The target is a thiol-disulfide isomerase from a Verrucomicrobiales bacterium, possibly just one domain of it.

Target sequence: MRWIALAPLALLLACLPTVEHAEGDWGVNLDDALKAAAENNRGVLLDFTGSDWCPPCQALHRRVLSTKPFVDYADENLELVLVDFPRRNPLPKKQAEANAALAKQFNVNGFPVLLLLDATGKERTRLDGYGGEEAEDIIRWLEKNRAK

Starting minibinder: EEYYVPGFEYFRIKLVNSDDDKTRYYVYVRDKNGKEYYYFFVVRNNEIIKVFSNDDDDDIDEELKKLVIKIFYEKILR

In silico complex, binder last:
């Protein structure tokens, strides 16, 4: 009996580590997020960003916020609020004014800022600036500060 | 903080944050042709442990990256 079982070539292709990407459920209204957070016992994460002009903001989104590990964590634990300040594709006036009011309310003067609130709207912590943290670092930081 | 560096129109290093383990910097450079490059530097125990570009693409100019690393070391770590 001489036969050679050929292993599927697909086994050789499984060796490359890649970061799987996904999109979170980003809202634009803080009051709605706070209501949902209270109903579901969740934190609220605001992303103050310049989506179309801010290079570290774009890196934060690509490397952390649009990754499957982050999105899975957020789907269980957070209400997500995008607070954007675009330069090329302006927001509707009412949304732009609401975003500016939030930046004033929370004293946000640069981007990016990740701001974690409890369900009552009280600030728990913030990350001021993006320095290249991995998604795992951000998730660990969120869980440490949310669960208290 | 902005630094005068021959061969660059603009060379800025910003301390972003630090924790008990690491200090993180953002480096913004503009070359003599006006092209802009952005780097993240991660430092632990006065050593550069990681450097990567903002875009993470394969078009990174390796000679430029080596020069930026050398300048960062001279200005921040030396």
């Amino acid at each position: 009996m001489r036969w050679i079982a050929l292993a599927p070539l697909a086994l050789l292709l499984a060796c490359l580590p890649t970061v799987e990407h996904a999109e979170g459920d980003w809202g634009v209204n803080l009051d709605d997020a706070l209501k949902a957070a209270a109903e579901n016992n969740r934190g609220v994460l605001l992303d103050f960003t310049g989506s179309d002009w801010c290079p570290p903001c774009q890196a934060l989104h690509r490397r952390v916020l649009s990754t499957k590990p982050f999105v899975d964590y957020a789907d269980e634990n957070l209400e997500l609020v995008l607070v954007d300040f675009p330069r090329r594709n302006p927001l509707p006036k009412k949304q732009a004014e609401a975003n500016a009011a939030l930046a004033k309310q929370f004293n946000v003067n640069g981007f990016p800022v990740l701001l974690l609130l409890d369900a009552t709207g009280k600030e728990r912590t913030r990350l001021d600036g993006y320095g290249g943290e991995e998604a795992e670092d951000i998730i660990r930081w969120l869980e440490k500060n949310r669960a208290k | 903080e902005e630094y005068y560096v021959p061969g660059f129109e603009y060379f800025r290093i910003k301390l972003v944050n630090s924790d008990d383990d690491k200090t993180r910097y953002y480096v913004y450079v503009r070359d003599k042709n006006g092209k802009e490059y952005y780097y993240f530097f991660v430092v632990r125990n006065n050593e550069i442990i990681k450097v990567f570009s903002n875009d993470d693409d394969d078009d990174i100019d390796e000679e430029l990256k080596k020069l930026v690393i050398k300048i960062f070391y001279e200005k921040i770590l030396r």

All structures and binding outcomes here are computational predictions, and none has been measured.

## Round 1: V16L, R24K, Y26H

Problem: On the binder's first two strands, V16 lies against target G129, Y130 and G131, R24 against G131 and E133, and Y26 against P56. What do V16L, R24K and Y26H do together?

Solution: The combination is computed to be strongly unfavorable. No reliable complex emerges, and no single mutation can be blamed. The starting design remains the template, the best design so far.

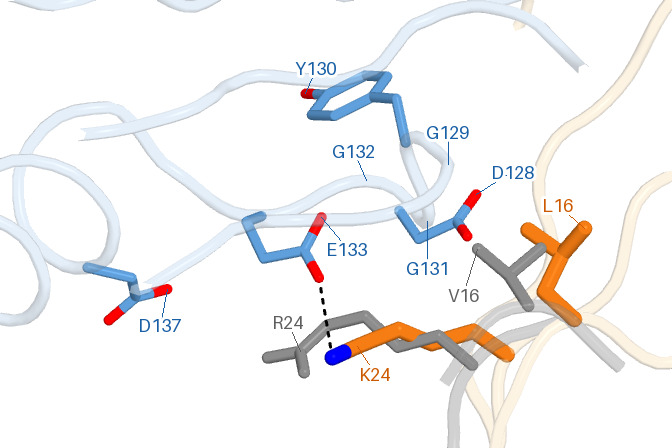
R24K and V16L near target G129, G131 and E133, with old side chains gray, new ones orange and target residues blue. In every panel, a dashed line is a polar contact in that particular model; the description keeps to bonds found in a majority of the models.

## Round 2: F40M

Problem: Binder F40, on strand 3, covers target A59, Y130, G131 and G132. How does F40M fare?

Solution: It is computed to be very unfavorable, leaving the binder's placement uncertain. Glycines expose their backbone, which a flat ring probably covers better than flexible methionine.

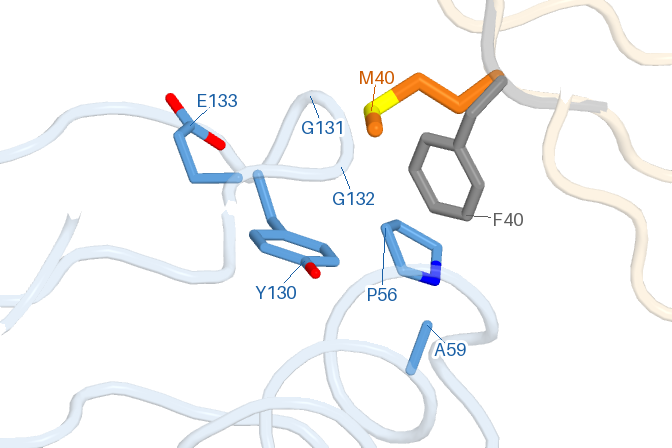
F40M, overlaid on the template's pose, near target A59 and Y130 to G132.

## Round 3: K50H

Problem: Binder K50, on strand 4, forms a salt bridge with target E134. What follows from K50H?

Solution: The computed effect is sharply unfavorable, with no dependable pose. Histidine is shorter and mostly uncharged, so it probably cannot maintain the bridge.

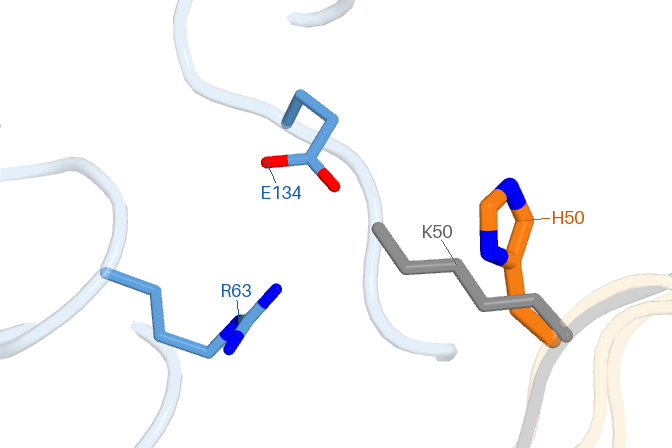
K50H, overlaid on the template's pose, near target R63 and E134.

## Round 4: N17Q

Problem: Binder N17, on strand 1, hydrogen-bonds to target E133. What does the longer amide of N17Q do?

Solution: It is computed to be unfavorable. Q17 keeps the bond and reaches target L127, while binder R24 gains a hydrogen bond to the target's G131 backbone, so the contacts do not explain the loss.

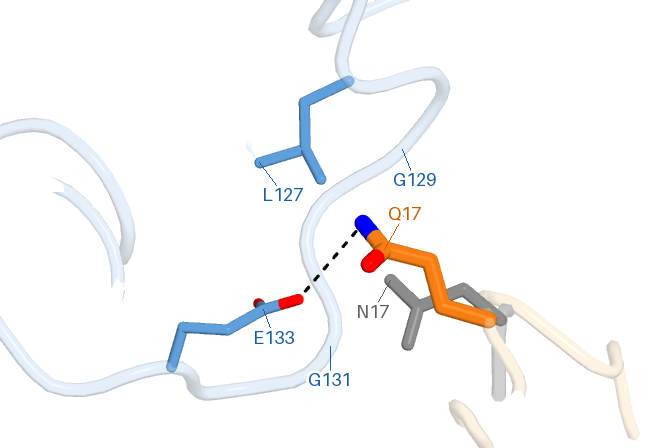
N17Q near target L127 and E133.

## Round 5: N17D, F40Y, K50R

Problem: Binder N17 and K50 engage target E133 and E134, and F40 covers A59 and Y130 to G132. How do N17D, F40Y and K50R fare?

Solution: Together they are computed to be highly unfavorable, and the complex is poorly defined. Aspartate may repel E133, though any of the three could be responsible.

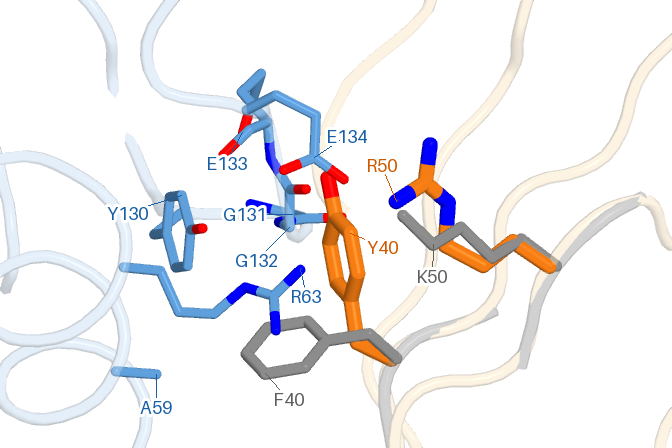
F40Y and K50R, overlaid on the template's pose, near target A59, G132 and E134.

## Round 6: Y26N, Y38L, I71T

Problem: Binder Y26 touches target P56, Y38 on strand 3 touches P55, and helical I71 has no lasting target contact. What comes of Y26N, Y38L and I71T?

Solution: This set is computed to be favorable and becomes the template. N26 hydrogen-bonds to the target's Y130 backbone, L38 contacts both prolines, and T71 stays clear. Binder R24 gains a bond to the target's G131 backbone, and binder N54 trades its bond to the P55 backbone for another to R62. A small amide plausibly suits exposed backbone, and leucine the nonpolar prolines, but their contributions are not separated.

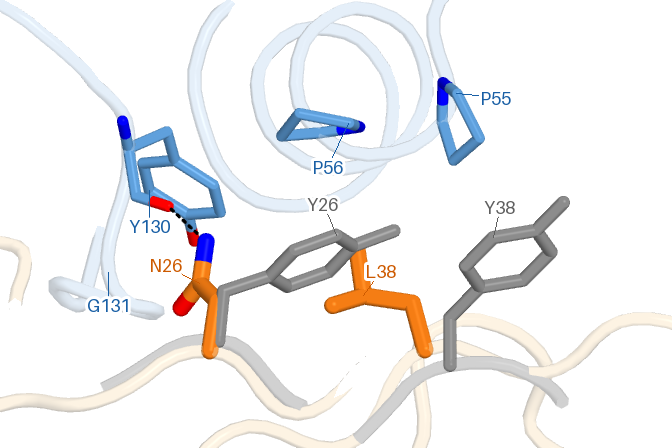
Y26N and Y38L near target P55, P56 and Y130.

## Round 7: V16F, F40V, N54L

Problem: Binder V16 and F40 cover the target's G129 to G132 loop, and binder loop residue N54 hydrogen-bonds to target R62. What happens with V16F, F40V and N54L?

Solution: The result is computed to be severely unfavorable, without a trustworthy pose. Crowding at 16, lost coverage at 40 or lost polarity at 54 could each contribute.

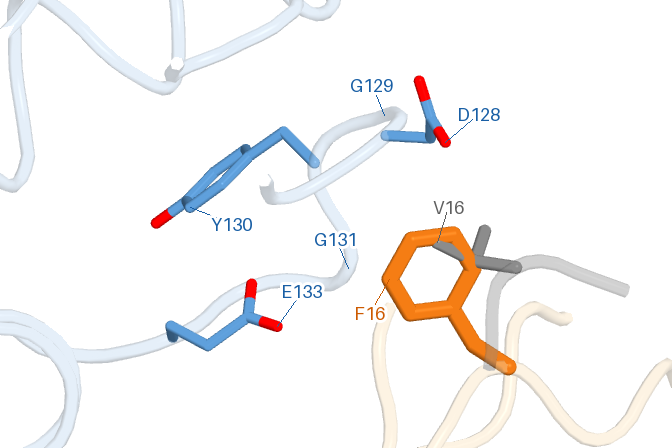
V16F near target G129, Y130 and G131.

## Round 8: V16I

Problem: Binder V16 rests on target G129, Y130 and G131. What does the extra carbon of V16I do?

Solution: It is computed to be about neutral, so valine stays. I16 touches both glycines but not Y130, and the hydrogen bonds that binder R24 and N54 gained in round 6 disappear. A little more bulk seems tolerable but unrewarded.

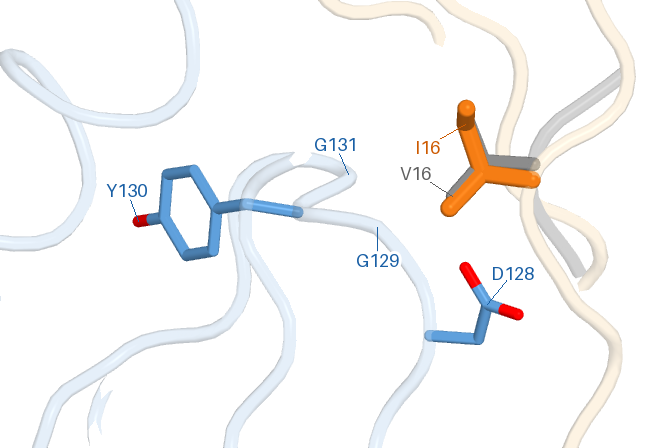
V16I near target G129, Y130 and G131.

## Round 9: N17R

Problem: Binder N17 makes a hydrogen bond to target E133. How does N17R compare?

Solution: Arginine is computed to be favorable and enters the template. It lies along target L127, hydrogen-bonds to the D128 and G129 backbone, and forms a salt bridge with E133, as binder R24 now does too. Its long, positive side chain, tipped with several hydrogen-bond donors, probably serves all these partners at once.

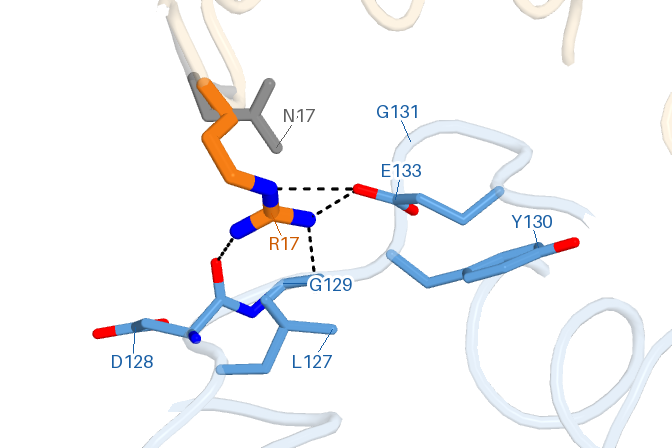
N17R near target L127, D128, G129 and E133.

## Round 10: R17S, F52Q, D56G

Problem: Binder R17 engages target L127 to G129 and E133, F52 on strand 4 contacts R63 and G132, and loop residue D56 pairs with R62. What do R17S, F52Q and D56G yield?

Solution: They are computed to be unfavorable. S17 only grazes target E133, Q52 hydrogen-bonds to E134, and G56 just brushes R63. That new bond apparently cannot offset the lost salt bridges and packing.

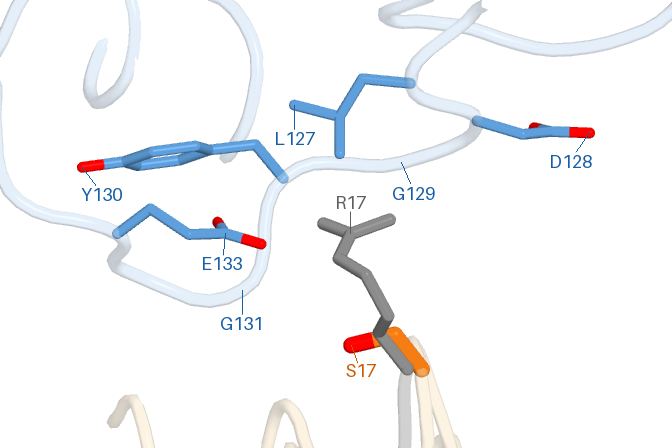
R17S near target D128, G129 and E133.

## Round 11: Y28F, N54D, K65M

Problem: Binder Y28, on strand 2, skims target P56, the N54 backbone bonds to target R62, and helical K65 has no lasting target contact. What is the effect of Y28F, N54D and K65M?

Solution: The computed effect is roughly neutral, and the template stands. F28 settles against target P56, D54 forms a salt bridge with R62, and M65 stays clear. Binder V16 gains contact with target Y130, but binder R24 loses a bridge to target D137, so the changes may cancel.

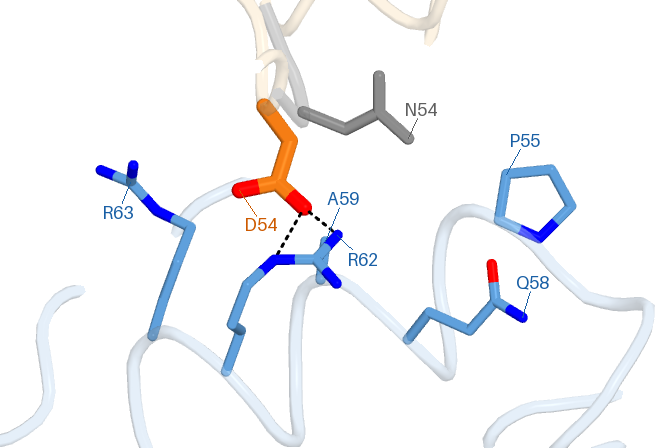
N54D near target A59, R62 and R63.

## Round 12: E1Q

Problem: Binder E1, at the N-terminus, has no persistent target contact. How does E1Q fare?

Solution: It is computed to be essentially neutral and is not kept. Q1 is also out of contact, which likely explains why.

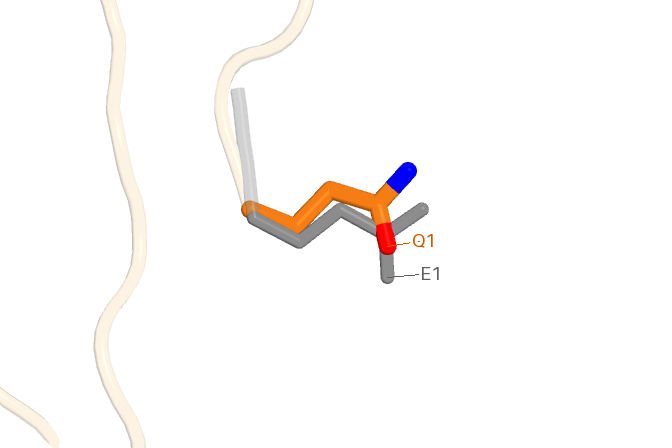
E1Q, with no target residue close enough to draw.

## Round 13: R17K, L38E, F52M

Problem: Binder R17 engages target L127 to G129 and E133, L38 covers P55 and P56, and F52 meets R63 and G132. What follows from R17K, L38E and F52M?

Solution: The trio is computed to be strongly unfavorable, and no convincing complex forms. A charge against the prolines may be costly, though the other mutations could share the blame.

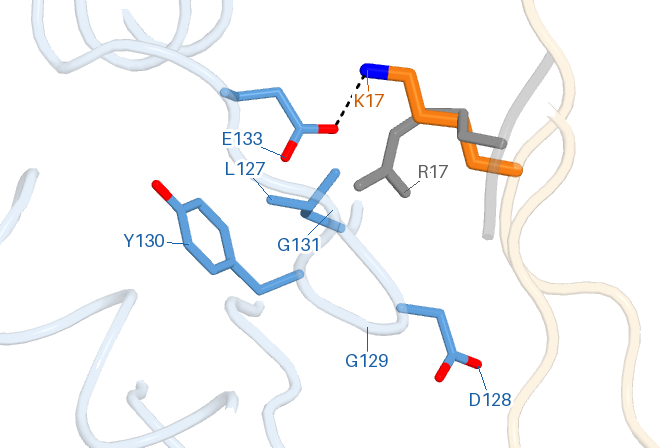
R17K near target L127, G129 and E133.

## Round 14: N54D

Problem: Binder N54 hydrogen-bonds through its backbone to target R62. What does N54D do alone?

Solution: It is computed to be about neutral, so asparagine remains. D54 keeps that bond and adds a salt bridge to R62, which perhaps offers little because binder D56 already pairs with R62 in the template.

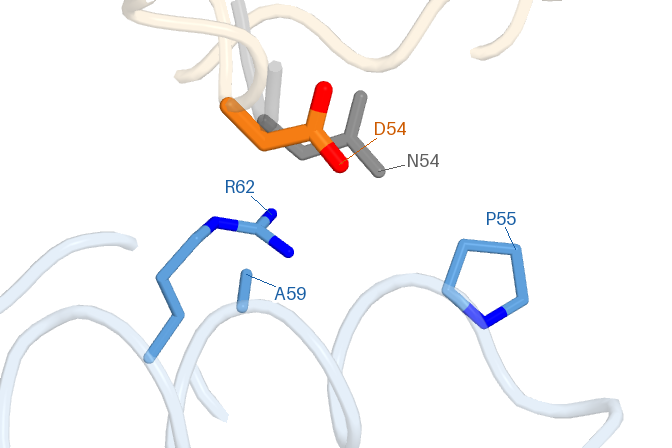
N54D near target P55, A59 and R62.

## Round 15: R17F, Y28F, L38M

Problem: Binder R17 engages target L127 to G129 and E133, Y28 skims P56, and L38 covers P55 and P56. How do R17F, Y28F and L38M fare?

Solution: This combination is computed to be very unfavorable. F17 holds no lasting contact, and binder R24 loses its bridges to target E133 and D137. F28 meets target P56, M38 keeps both prolines, and binder V16 gains target Y130. Losing arginine is the likeliest cause, though it is not isolated here.

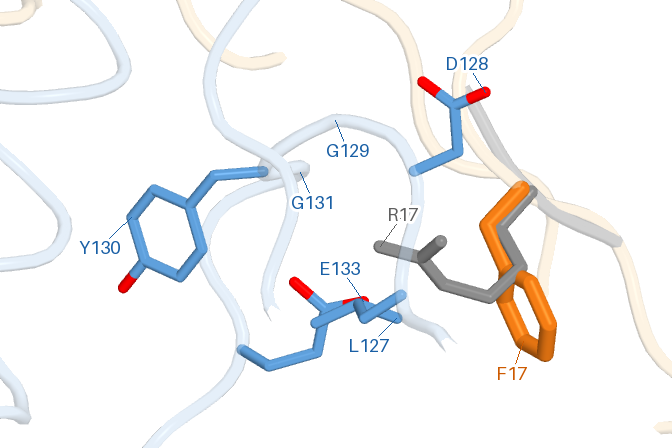
R17F near target L127, G129 and E133.

## Round 16: R17K

Problem: Binder R17 touches target L127, bonds to the D128 and G129 backbone, and pairs with E133. What does R17K do alone?

Solution: Lysine is computed to be unfavorable, and only grazes target L127 and E133. Positive charge alone seems insufficient without arginine's reach and broad hydrogen-bonding tip.

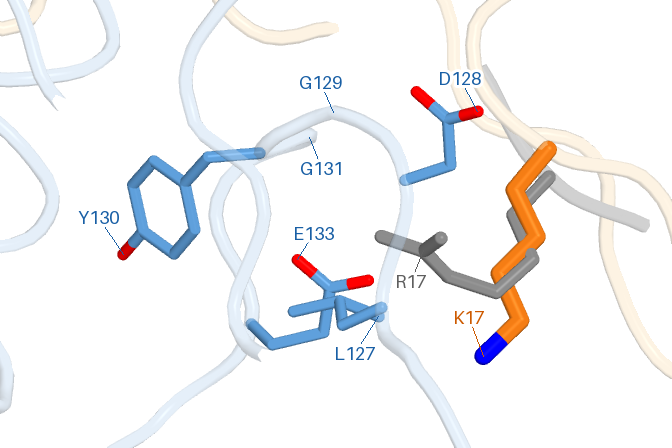
R17K near target L127, D128, G129 and E133.

## What the target wants

The best design is the round 9 template, carrying N17R, Y26N, Y38L and I71T, and its predicted binding is far better than the starting design's.

Final sequence: EEYYVPGFEYFRIKLVRSDDDKTRYNVYVRDKNGKEYLYFFVVRNNEIIKVFSNDDDDDIDEELKKLVIKTFYEKILR

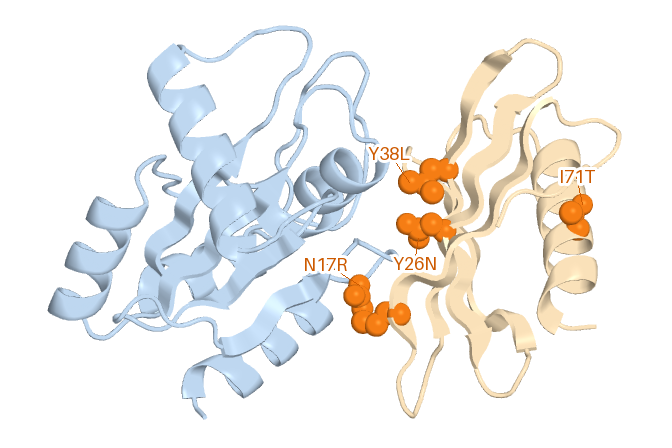
The final complex, with the target pale blue, the binder pale orange and mutated side chains as orange spheres.

The predictions favor positive binder residues facing the target's acidic patch: arginine at 17 for E133 and nearby backbone, R24 for E133 and D137, and lysine at 50 for E134. They favor covering the target's glycine-rich loop with valine or isoleucine at binder position 16 and phenylalanine at 40 and 52. Binder N26, bonding to the target's Y130 backbone, and L38, on its two prolines, are favored as part of a set. Opposite target R62, the binder's D56 supplies a salt bridge, and position 54 accepts asparagine or aspartate.

The clearest mutations to avoid are F40M, K50H, and glutamine or lysine at 17. Extra contacts alone do not guarantee better predicted binding.